Substitutions in an antibody Fv against a DUF4258 protein

The target is a bacterial DUF4258 domain-containing protein: MARRDFEYLSELYDIETIAQGTGVRARHILNRQFGKKYKWFKKKGKALIQYSDGRIVEAEIHWFEARGIGRVDEKSIKELN

The starting Fv, with heavy (HC) and light (LC) chains each numbered sequentially: VH: EVQLVQSGAEVKKPGESLKISCKGSGYTSTDHWMGWVRQMPGKGLEWMGIIDLADSDTRYSPSFQGQVTISADKSITTAYLQWSSLKASDTAMYYCARESHRTNTRLGYWGQGTLVTVSS VL: DIVMTQTPLSSPVTLGQPASISCRSSQSLLDIDGDNRLSWLQQRPGQPPRLLIYKGSKRVSGVPDRFSGSGAGTDFTLKISRVEAEDVGVYYCMQDYGAPITFGGGTKVEIK

Predicted structure:
């Protein structure tokens, strides 16, 4: 159910690529959903976010992205305080 | 706050080269896309292409492929748009725009524009 | 390419009255996260565009609440509930669902 349950209050920082190309296990599903073959990246970064219950935290966010498609499947993985 | 400041207006003759710039400030990460948009006098907006400042990977609109060069210098957070030989039909306002992480939009922050006039 | 069709081309309104702008895309802009990749830009006379609305309906911080976006998939609307003098300008819809990024043709809002 990985539904995004937060909004960004800041830009992302400390952005790192976790995997790319054939290292992105979800790439086949993502390509099928977008109807085109893309080079996918899995990335992480940090941001100040606000959850739907109103809590504001600094968190590590993971997502997928490709050229021509912005970020998708964004998840808050770890709260940093 | 994110700010994009473009180089100043240019008056050129056909056949001359030109390189205009867009410098970002007010943030720290250079892991973002920056794009160029043309607006011909009295006309709408046309996306020309994007560059990822992190690795200089570039994507052009088919209409502009081979017509311009998009490049970047991430050490000074700057993107460039370049013509090797200007035509009168290149007369337009040129905007740079940066992706916004907060809104997940590819053209979320906009520069002030650079007016390029090409006439004999 | 995703074609964006925007109507009307011109929207003259009496000060204080509402304005409504329509945008249709040639394919759905709904992504796998359930977000509509549709934005509205405002370009005041002599100024660069600025982002007003993203994801079809969300206002950028600092944008007055008289601006609202609605719609989903292929049909989207920007409304200005009470037009003020500062709202004069050209409004564009924009999709960033896929490359190339494409814009509607623009709607000029003006005071009559």
């Amino acid at each position: 159910m990985a539904r995004r349950d937060f909004e960004y209050l800041s830009e992302l920082y400390d952005i790192e690529t976790i995997a790319q190309g054939t290292g992105v296990r979800a790439r086949h599903i993502l390509n099928r959903q977008f109807g085109k073959k893309y080079k996918w990246f899995k990335k992480k970064g940090k941001a100040l976010i606000q959850y739907s219950d109103g809590r504001i935290v600094e968190a590590e966010i993971h997502w997928f992205e490709a050229r021509g498609i912005g970020r998708v499947d964004e998840k808050s993985i770890k709260e940093l305080n | 706050e994110v700010q994009l400041v473009q180089s100043g207006a240019e008056v050129k003759k056909p056949g001359e080269s030109l390189k205009i710039s867009c410098k970002g400030s007010g943030y720290t990460s250079t892991d973002h896309w920056m794009g160029w948009v043309r607006q011909m006098p009295g006309k709408g907006l046309e996306w020309m292409g994007i560059i990822d400042l992190a690795d200089s990977d570039t994507r052009y609109s088919p209409s502009f492929q081979g017509q311009v060069t998009i490049s970047a210098d991430k050490s000074i957070t700057t993107a460039y748009l370049q013509w090797s030989s200007l035509k009168a039909s290149d007369t337009a306002m040129y905007y740079c725009a940066r992706e916004s992480h907060r809104t997940n939009t590819r053209l979320g922050y906009w520069g002030q524009g650079t007016l390029v006039t090409v006439s004999s | 390419d995703i074609v964006m069709t925007q109507t009307p081309l011109s929207s003259p309104v009496t000060l204080g009255q509402p304005a409504s702008i329509s945008c249709r895309s040639s394919q759905s802009l709904l992504d796998i996260d359930g977000d509509n990749r549709l934005s509205w830009l405002q370009q005041r006379p002599g100024q660069p565009p600025r982002l007003l609305i993203y994801k079809g309906s969300k206002r950028v911080s600092g944008v007055p609440d008289r601006f609202s976006g609605s719609g989903a998939g292929t049909d989207f609307t920007l409304k200005i509930s009470r037009v003020e003098a500062e709202d004069v300008g050209v409004y564009y819809c924009m999709q960033d669902y896929g490359a190339p990024i494409t814009f509607g043709g623009g709607t000029k809002v003006e005071i009559k």

Every effect on binding here comes from a computed score, and the structures too are predicted rather than measured.

1. What happens when LC R37F puts an aromatic ring in place of an arginine in CDR-L1? Result: The mutant scores far below the starting design, which remains the working design. LC R37 hydrogen-bonds to the backbone of target R71, which a phenylalanine side chain cannot do. That loss is a plausible cause, although the mutant has no reliable model to confirm it.

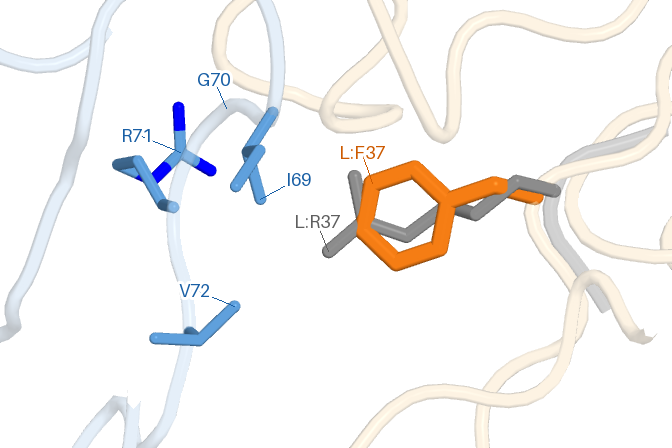
LC R37F beside target I69, G70, R71 and V72, with the old side chain gray, the new one orange and target residues blue. Each close-up shows one of several predicted models, with close polar atoms joined by dashes; the text counts only contacts that most of the models share.

2. How does the design respond to HC D31Y in CDR-H1 together with LC I32M in CDR-L1? Result: The pair scores below the working design and is dropped. HC D31 touches target I15 and forms a salt bridge with target K43, while LC I32 rests against target Q33, F34 and V72. Tyrosine gives up the charge and methionine the branched shape, but the mutant's placement is uncertain and neither can be singled out.

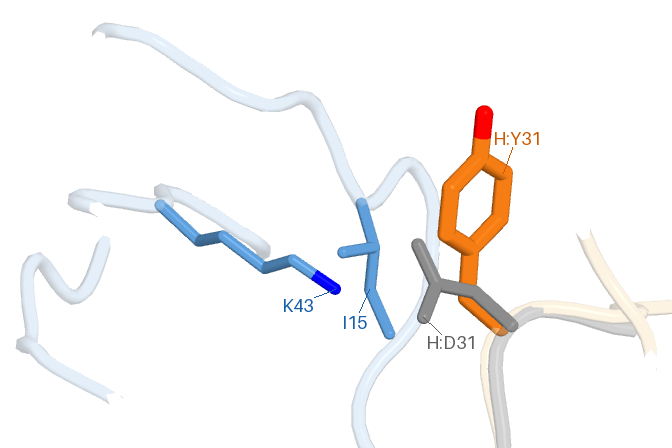
HC D31Y, laid onto the earlier design's pose, near target I15 and K43.

3. Can one ring stand in for another, with HC H101F in CDR-H3? Result: This substitution scores far below the working design. HC H101 lies against target E11 and L12, hydrogen-bonding to E11 and the L12 backbone, while its own backbone bonds to target E11 and R71. No dependable structure emerges for the mutant, but histidine's ring nitrogens probably matter, since phenylalanine has none. Histidine stays.

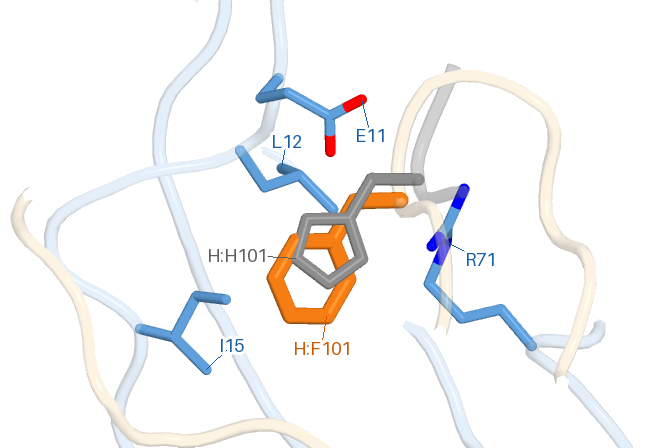
HC H101F with target E11, L12, I15 and R71.

4. What about HC N104E in CDR-H3, combined with LC R37L? Result: Together they score far below the working design, and neither is kept. Both original residues hydrogen-bond to the backbone of target R71, and HC N104 also leans on that residue. Neither glutamate nor leucine has a side-chain donor, which may explain the drop, though the new complex cannot be modelled with confidence.

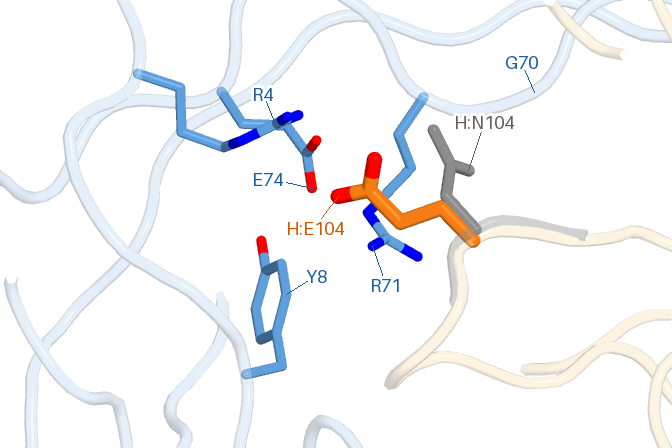
HC N104E, superimposed on the earlier design's pose, among target R4, Y8, G70, R71 and E74.

5. What does a bulky indole do in CDR-H3, through HC R102W? Result: It scores below the working design and is set aside. HC R102 runs along target Y8, L9, S10 and E11, with its backbone hydrogen-bonded to E11. A broad, rigid ring may fit this stretch less easily than a flexible chain, but where the tryptophan sits is unresolved.

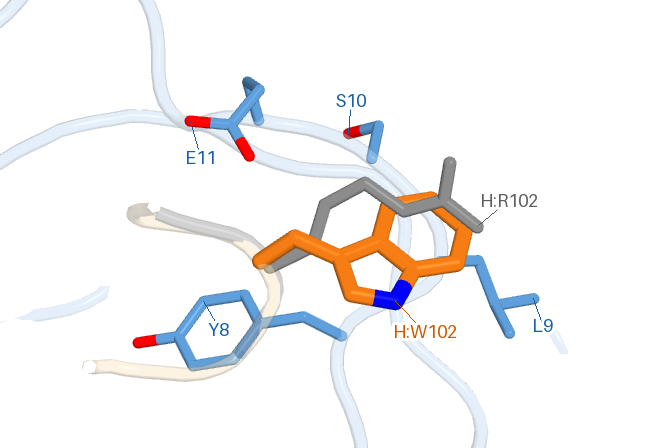
HC R102W alongside target Y8, L9, S10 and E11.

6. Suppose CDR-H3 takes both HC S100N and HC N104E: what follows? Result: The mutant scores far below the working design, which is retained. HC S100 only grazes target E11, whereas HC N104 bonds to the backbone of target R71. Both mutants containing HC N104E fare badly, casting suspicion on glutamate, but neither isolates it or yields a trustworthy structure.

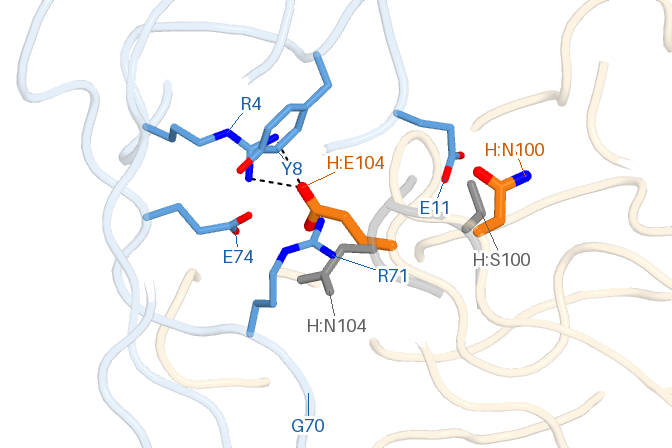
HC N104E and HC S100N with target R4, Y8, E11, G70, R71 and E74.

7. Where do HC R102I and, in CDR-L3, LC A99T take the design? Result: This mutant scores far above the working design and replaces it. HC I102 keeps arginine's contacts with target Y8 through E11, including the backbone hydrogen bond, so a compact hydrophobic side chain appears sufficient. Where LC A99 hardly reached target G68, threonine settles against it, and its backbone bonds to target K36. HC R106 and LC R37 gain hydrogen bonds to the backbone of target I69, while HC W33 loses its packing with target G70 and HC D52 with target R67. The credit cannot be divided between the substitutions.

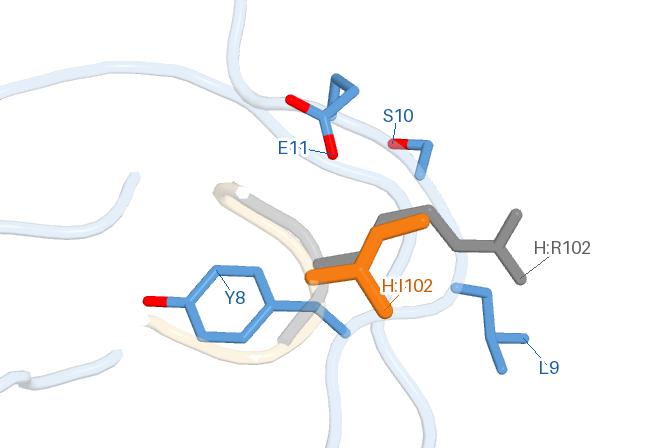
HC R102I against target Y8, L9, S10 and E11.

8. What if LC T99V exchanges the new hydroxyl for a methyl group? Result: The mutant scores about level with the working design, so threonine stays. Valine keeps the contact with target G68 but lacks the backbone bond to target K36, and HC D52 again rests on target R67. The K36 bond looks dispensable, and either small branched residue seems to fit.

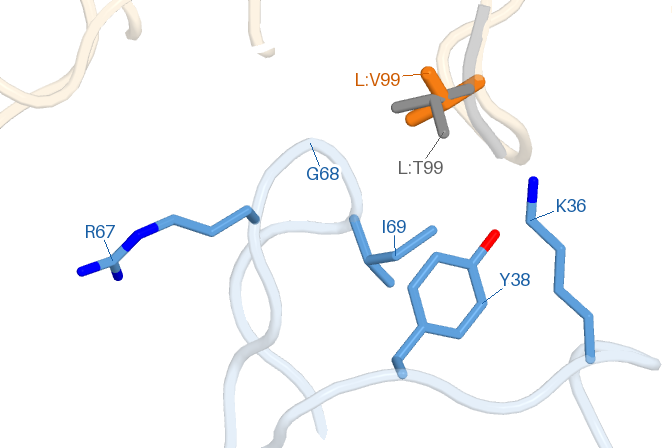
LC T99V near target K36, Y38, R67, G68 and I69.

9. How does tyrosine compare with isoleucine in HC I102Y? Result: Tyrosine scores far below the working design and is not adopted. It retains contact with target Y8 and L9 and the backbone bond to target E11, but no longer packs against S10 or E11. HC R106 also comes close to the like-charged target R71. As with tryptophan, a large ring may sit awkwardly here and shift the loop.

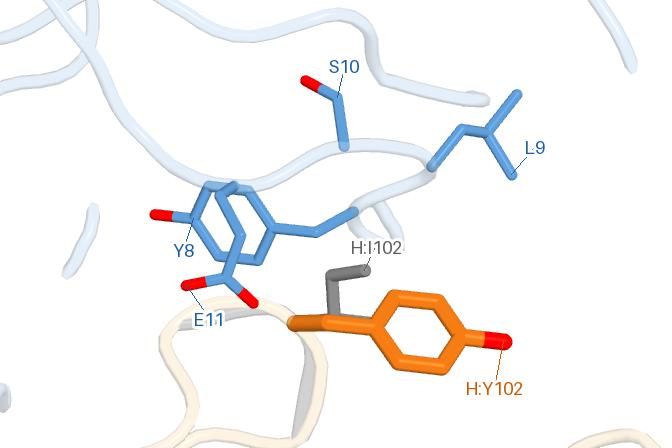
HC I102Y beside target Y8, L9, S10 and E11.

10. What comes of pairing HC I102H with LC D33N in CDR-L1? Result: The combination scores far below the working design and is discarded. LC D33 forms a salt bridge with target R3, touches target V72 and bonds to the backbone of target D73, though it sits near the negative charges of target D73 and E74. Asparagine would remove attraction and repulsion alike, while histidine puts a polar ring where isoleucine packed. Without a reliable structure or separate mutants, the cause stays open.

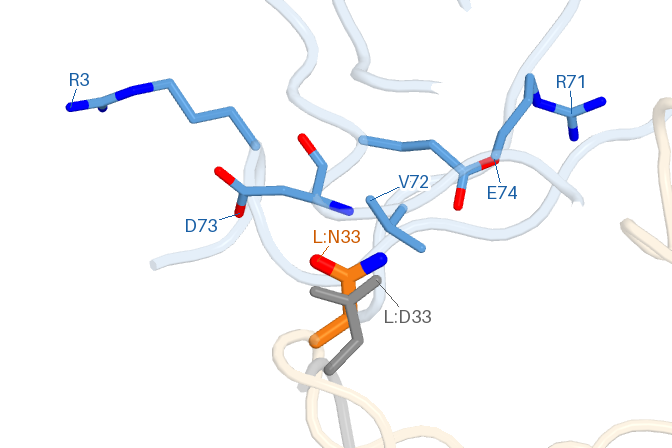
LC D33N with target R3, R71, V72, D73 and E74.

11. How do two larger side chains fare, HC D52Y in CDR-H2 and HC N104R? Result: They score far below the working design, which stands. HC Y52 trades aspartate's salt bridge with target R67 for packing on that residue and a hydrogen bond to target K43. HC R104 keeps the bond to the target R71 backbone and adds a salt bridge with target E74, but stops packing against R71. Meanwhile LC R37 loses its bonds to the backbone of target I69 and R71, a cost that may outweigh the new contacts.

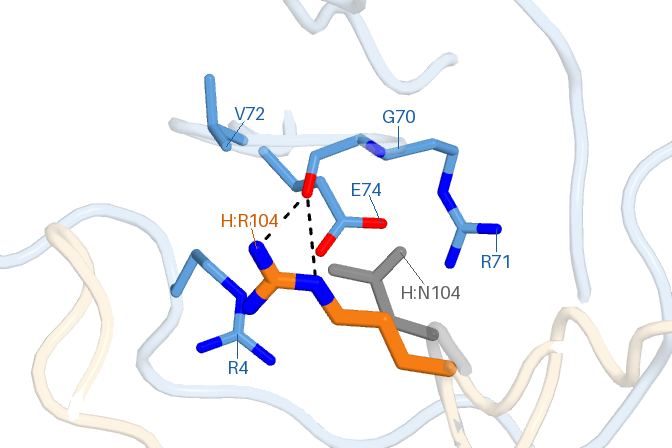
HC N104R among target R4, G70, R71, V72 and E74.

12. And two smaller ones, HC W33Y in CDR-H1 and LC Y97A in CDR-L3? Result: The mutant scores about the same as the working design and is not carried forward. HC Y33 lies against target R67 as tryptophan did. LC A97 gives up tyrosine's bond to the target Q33 backbone and its contact with target F34, merely brushing target I69, while LC I32 picks up target M1. Either LC Y97 contributes little or the other changes offset its loss.

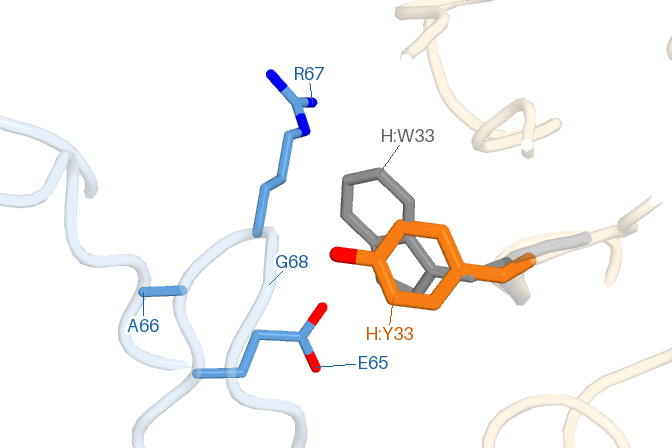
HC W33Y next to target E65, A66, R67 and G68.

13. What happens with arginine at two CDR-H3 positions, HC I102R and HC N104R? Result: The score falls far below that of the working design, and both are rejected. HC R102 still follows target Y8 to S10 and bonds to the L9 backbone, but loses packing on target E11. HC R104 pairs with target E74 while approaching the positive charge of target R71, and LC R37 again loses its bond to target I69. Arginine at HC 104 may disturb its neighbours, although removing isoleucine could also account for the drop.

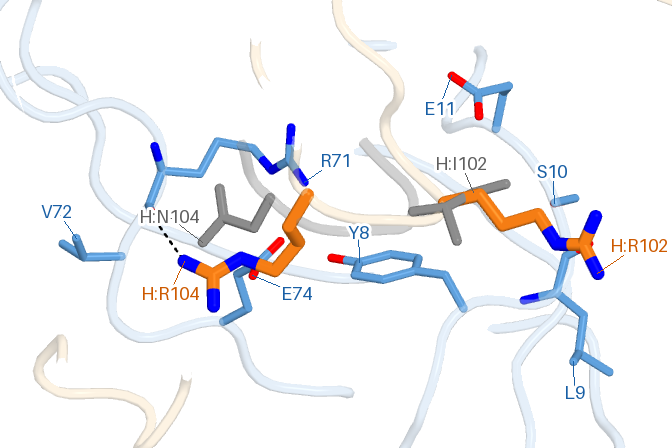
HC I102R and HC N104R with target Y8, L9, S10, E11, R71, V72 and E74.

14. What is the effect of HC W33H alongside LC D31L in CDR-L1? Result: Scoring above the working design, this mutant takes its place. Histidine exchanges tryptophan's contact with target R67 for packing on target G68 and a hydrogen bond to its backbone. LC L31 touches target F34 as aspartate did, but a hydrocarbon side chain should suit that ring better than a charge. The LC I32 backbone also gains a bond to target Q33, while HC I102 loses touch with target L9. Either substitution, or both, could be responsible.

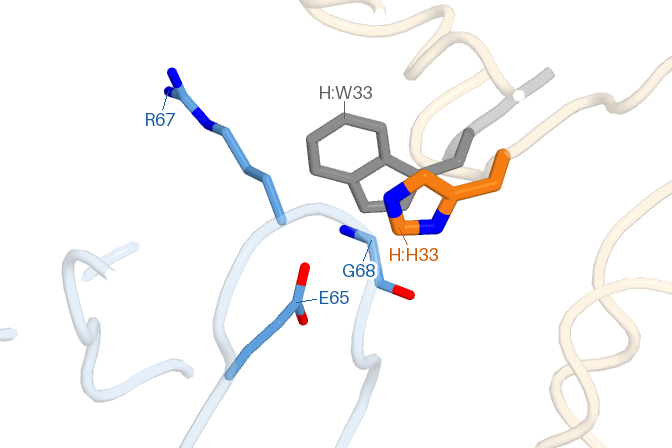
HC W33H beside target E65, R67 and G68.

15. Can a polar residue of similar size serve, as in HC I102N? Result: Asparagine scores far below the working design, so isoleucine remains. Only the contact with target Y8 survives. Packing on target S10 and E11 disappears, as do the backbone hydrogen bonds from both HC 102 and HC H101 to E11. Isoleucine seems to help hold this part of the loop where its backbone can meet the target.

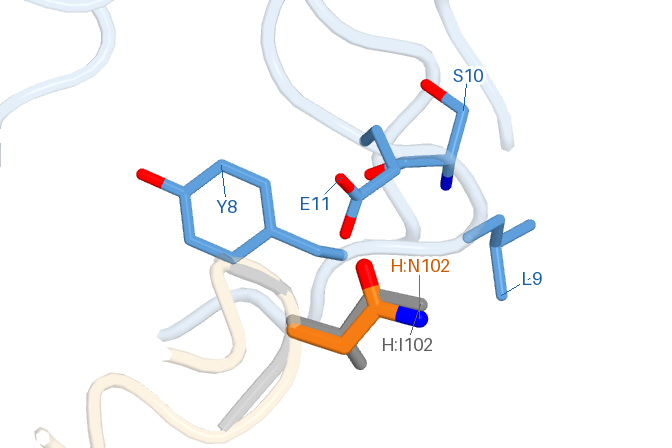
HC I102N near target Y8, L9, S10 and E11.

16. What does HC D52Y do on its own? Result: It scores above the working design and is kept. In this background HC D52 has no salt bridge with target R67 and sits near the like-charged target E65. Tyrosine hydrogen-bonds to target K43 and E65 and lies against R67, which HC H33 now touches too. HC D31 loses its salt bridge with K43 but also its unfavorable approach to E65. Replacing repulsion with hydrogen bonds probably explains the gain. This points toward HC N104R as the trouble in mutant 11, though the backgrounds differ.

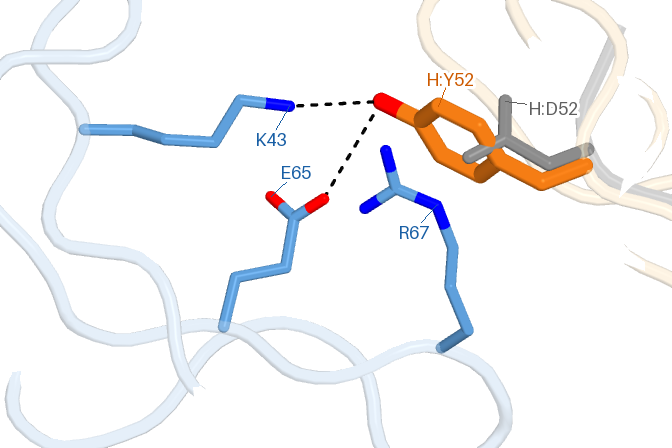
HC D52Y with target K43, E65 and R67.

The best design overall is mutant 16, which carries HC W33H, HC D52Y, HC R102I, LC D31L and LC A99T. It scores far above the start, and its interface is predicted with confidence.

Its sequence: VH: EVQLVQSGAEVKKPGESLKISCKGSGYTSTDHHMGWVRQMPGKGLEWMGIIYLADSDTRYSPSFQGQVTISADKSITTAYLQWSSLKASDTAMYYCARESHITNTRLGYWGQGTLVTVSS VL: DIVMTQTPLSSPVTLGQPASISCRSSQSLLLIDGDNRLSWLQQRPGQPPRLLIYKGSKRVSGVPDRFSGSGAGTDFTLKISRVEAEDVGVYYCMQDYGTPITFGGGTKVEIK

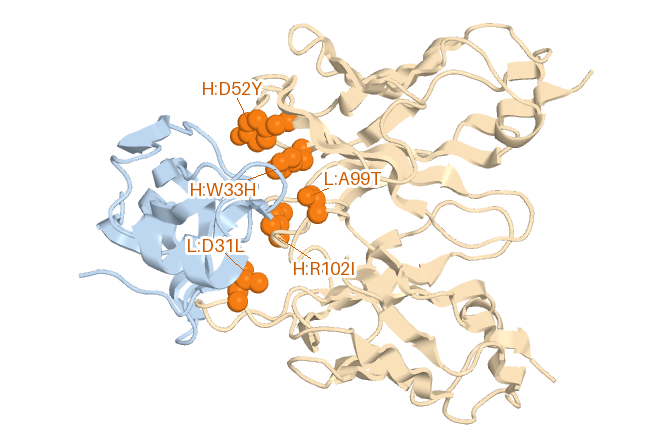
The whole final complex, with the target pale blue, the binder pale orange and side chains that differ from the start as orange spheres.

What, then, does this target want from a binder? Along target Y8 to L12, the predictions favor a hydrogen-bonding histidine at HC 101 and a compact, hydrophobic isoleucine at HC 102, with HC R98 and HC Y109 also engaging target E11. Along the backbone of target G68 to R71, they favor hydrogen-bonding side chains: most clearly LC R37, joined by HC N104, HC R106 and HC H33.

Around this core, the models prefer tyrosine to aspartate at HC 52, facing target K43, E65 and R67, at least with histidine at HC 33. Hydrophobic LC L31 and LC I32 cover the patch formed by target Q33, F34 and V72, and LC 99 accepts threonine or valine.

The predictions disfavor phenylalanine at HC 101 or LC 37, and large aromatics or asparagine at HC 102. Glutamate and arginine at HC 104 also look worth avoiding, although they appear only in paired substitutions. A new salt bridge need not improve predicted binding when nearby hydrogen bonds to the target's backbone are lost.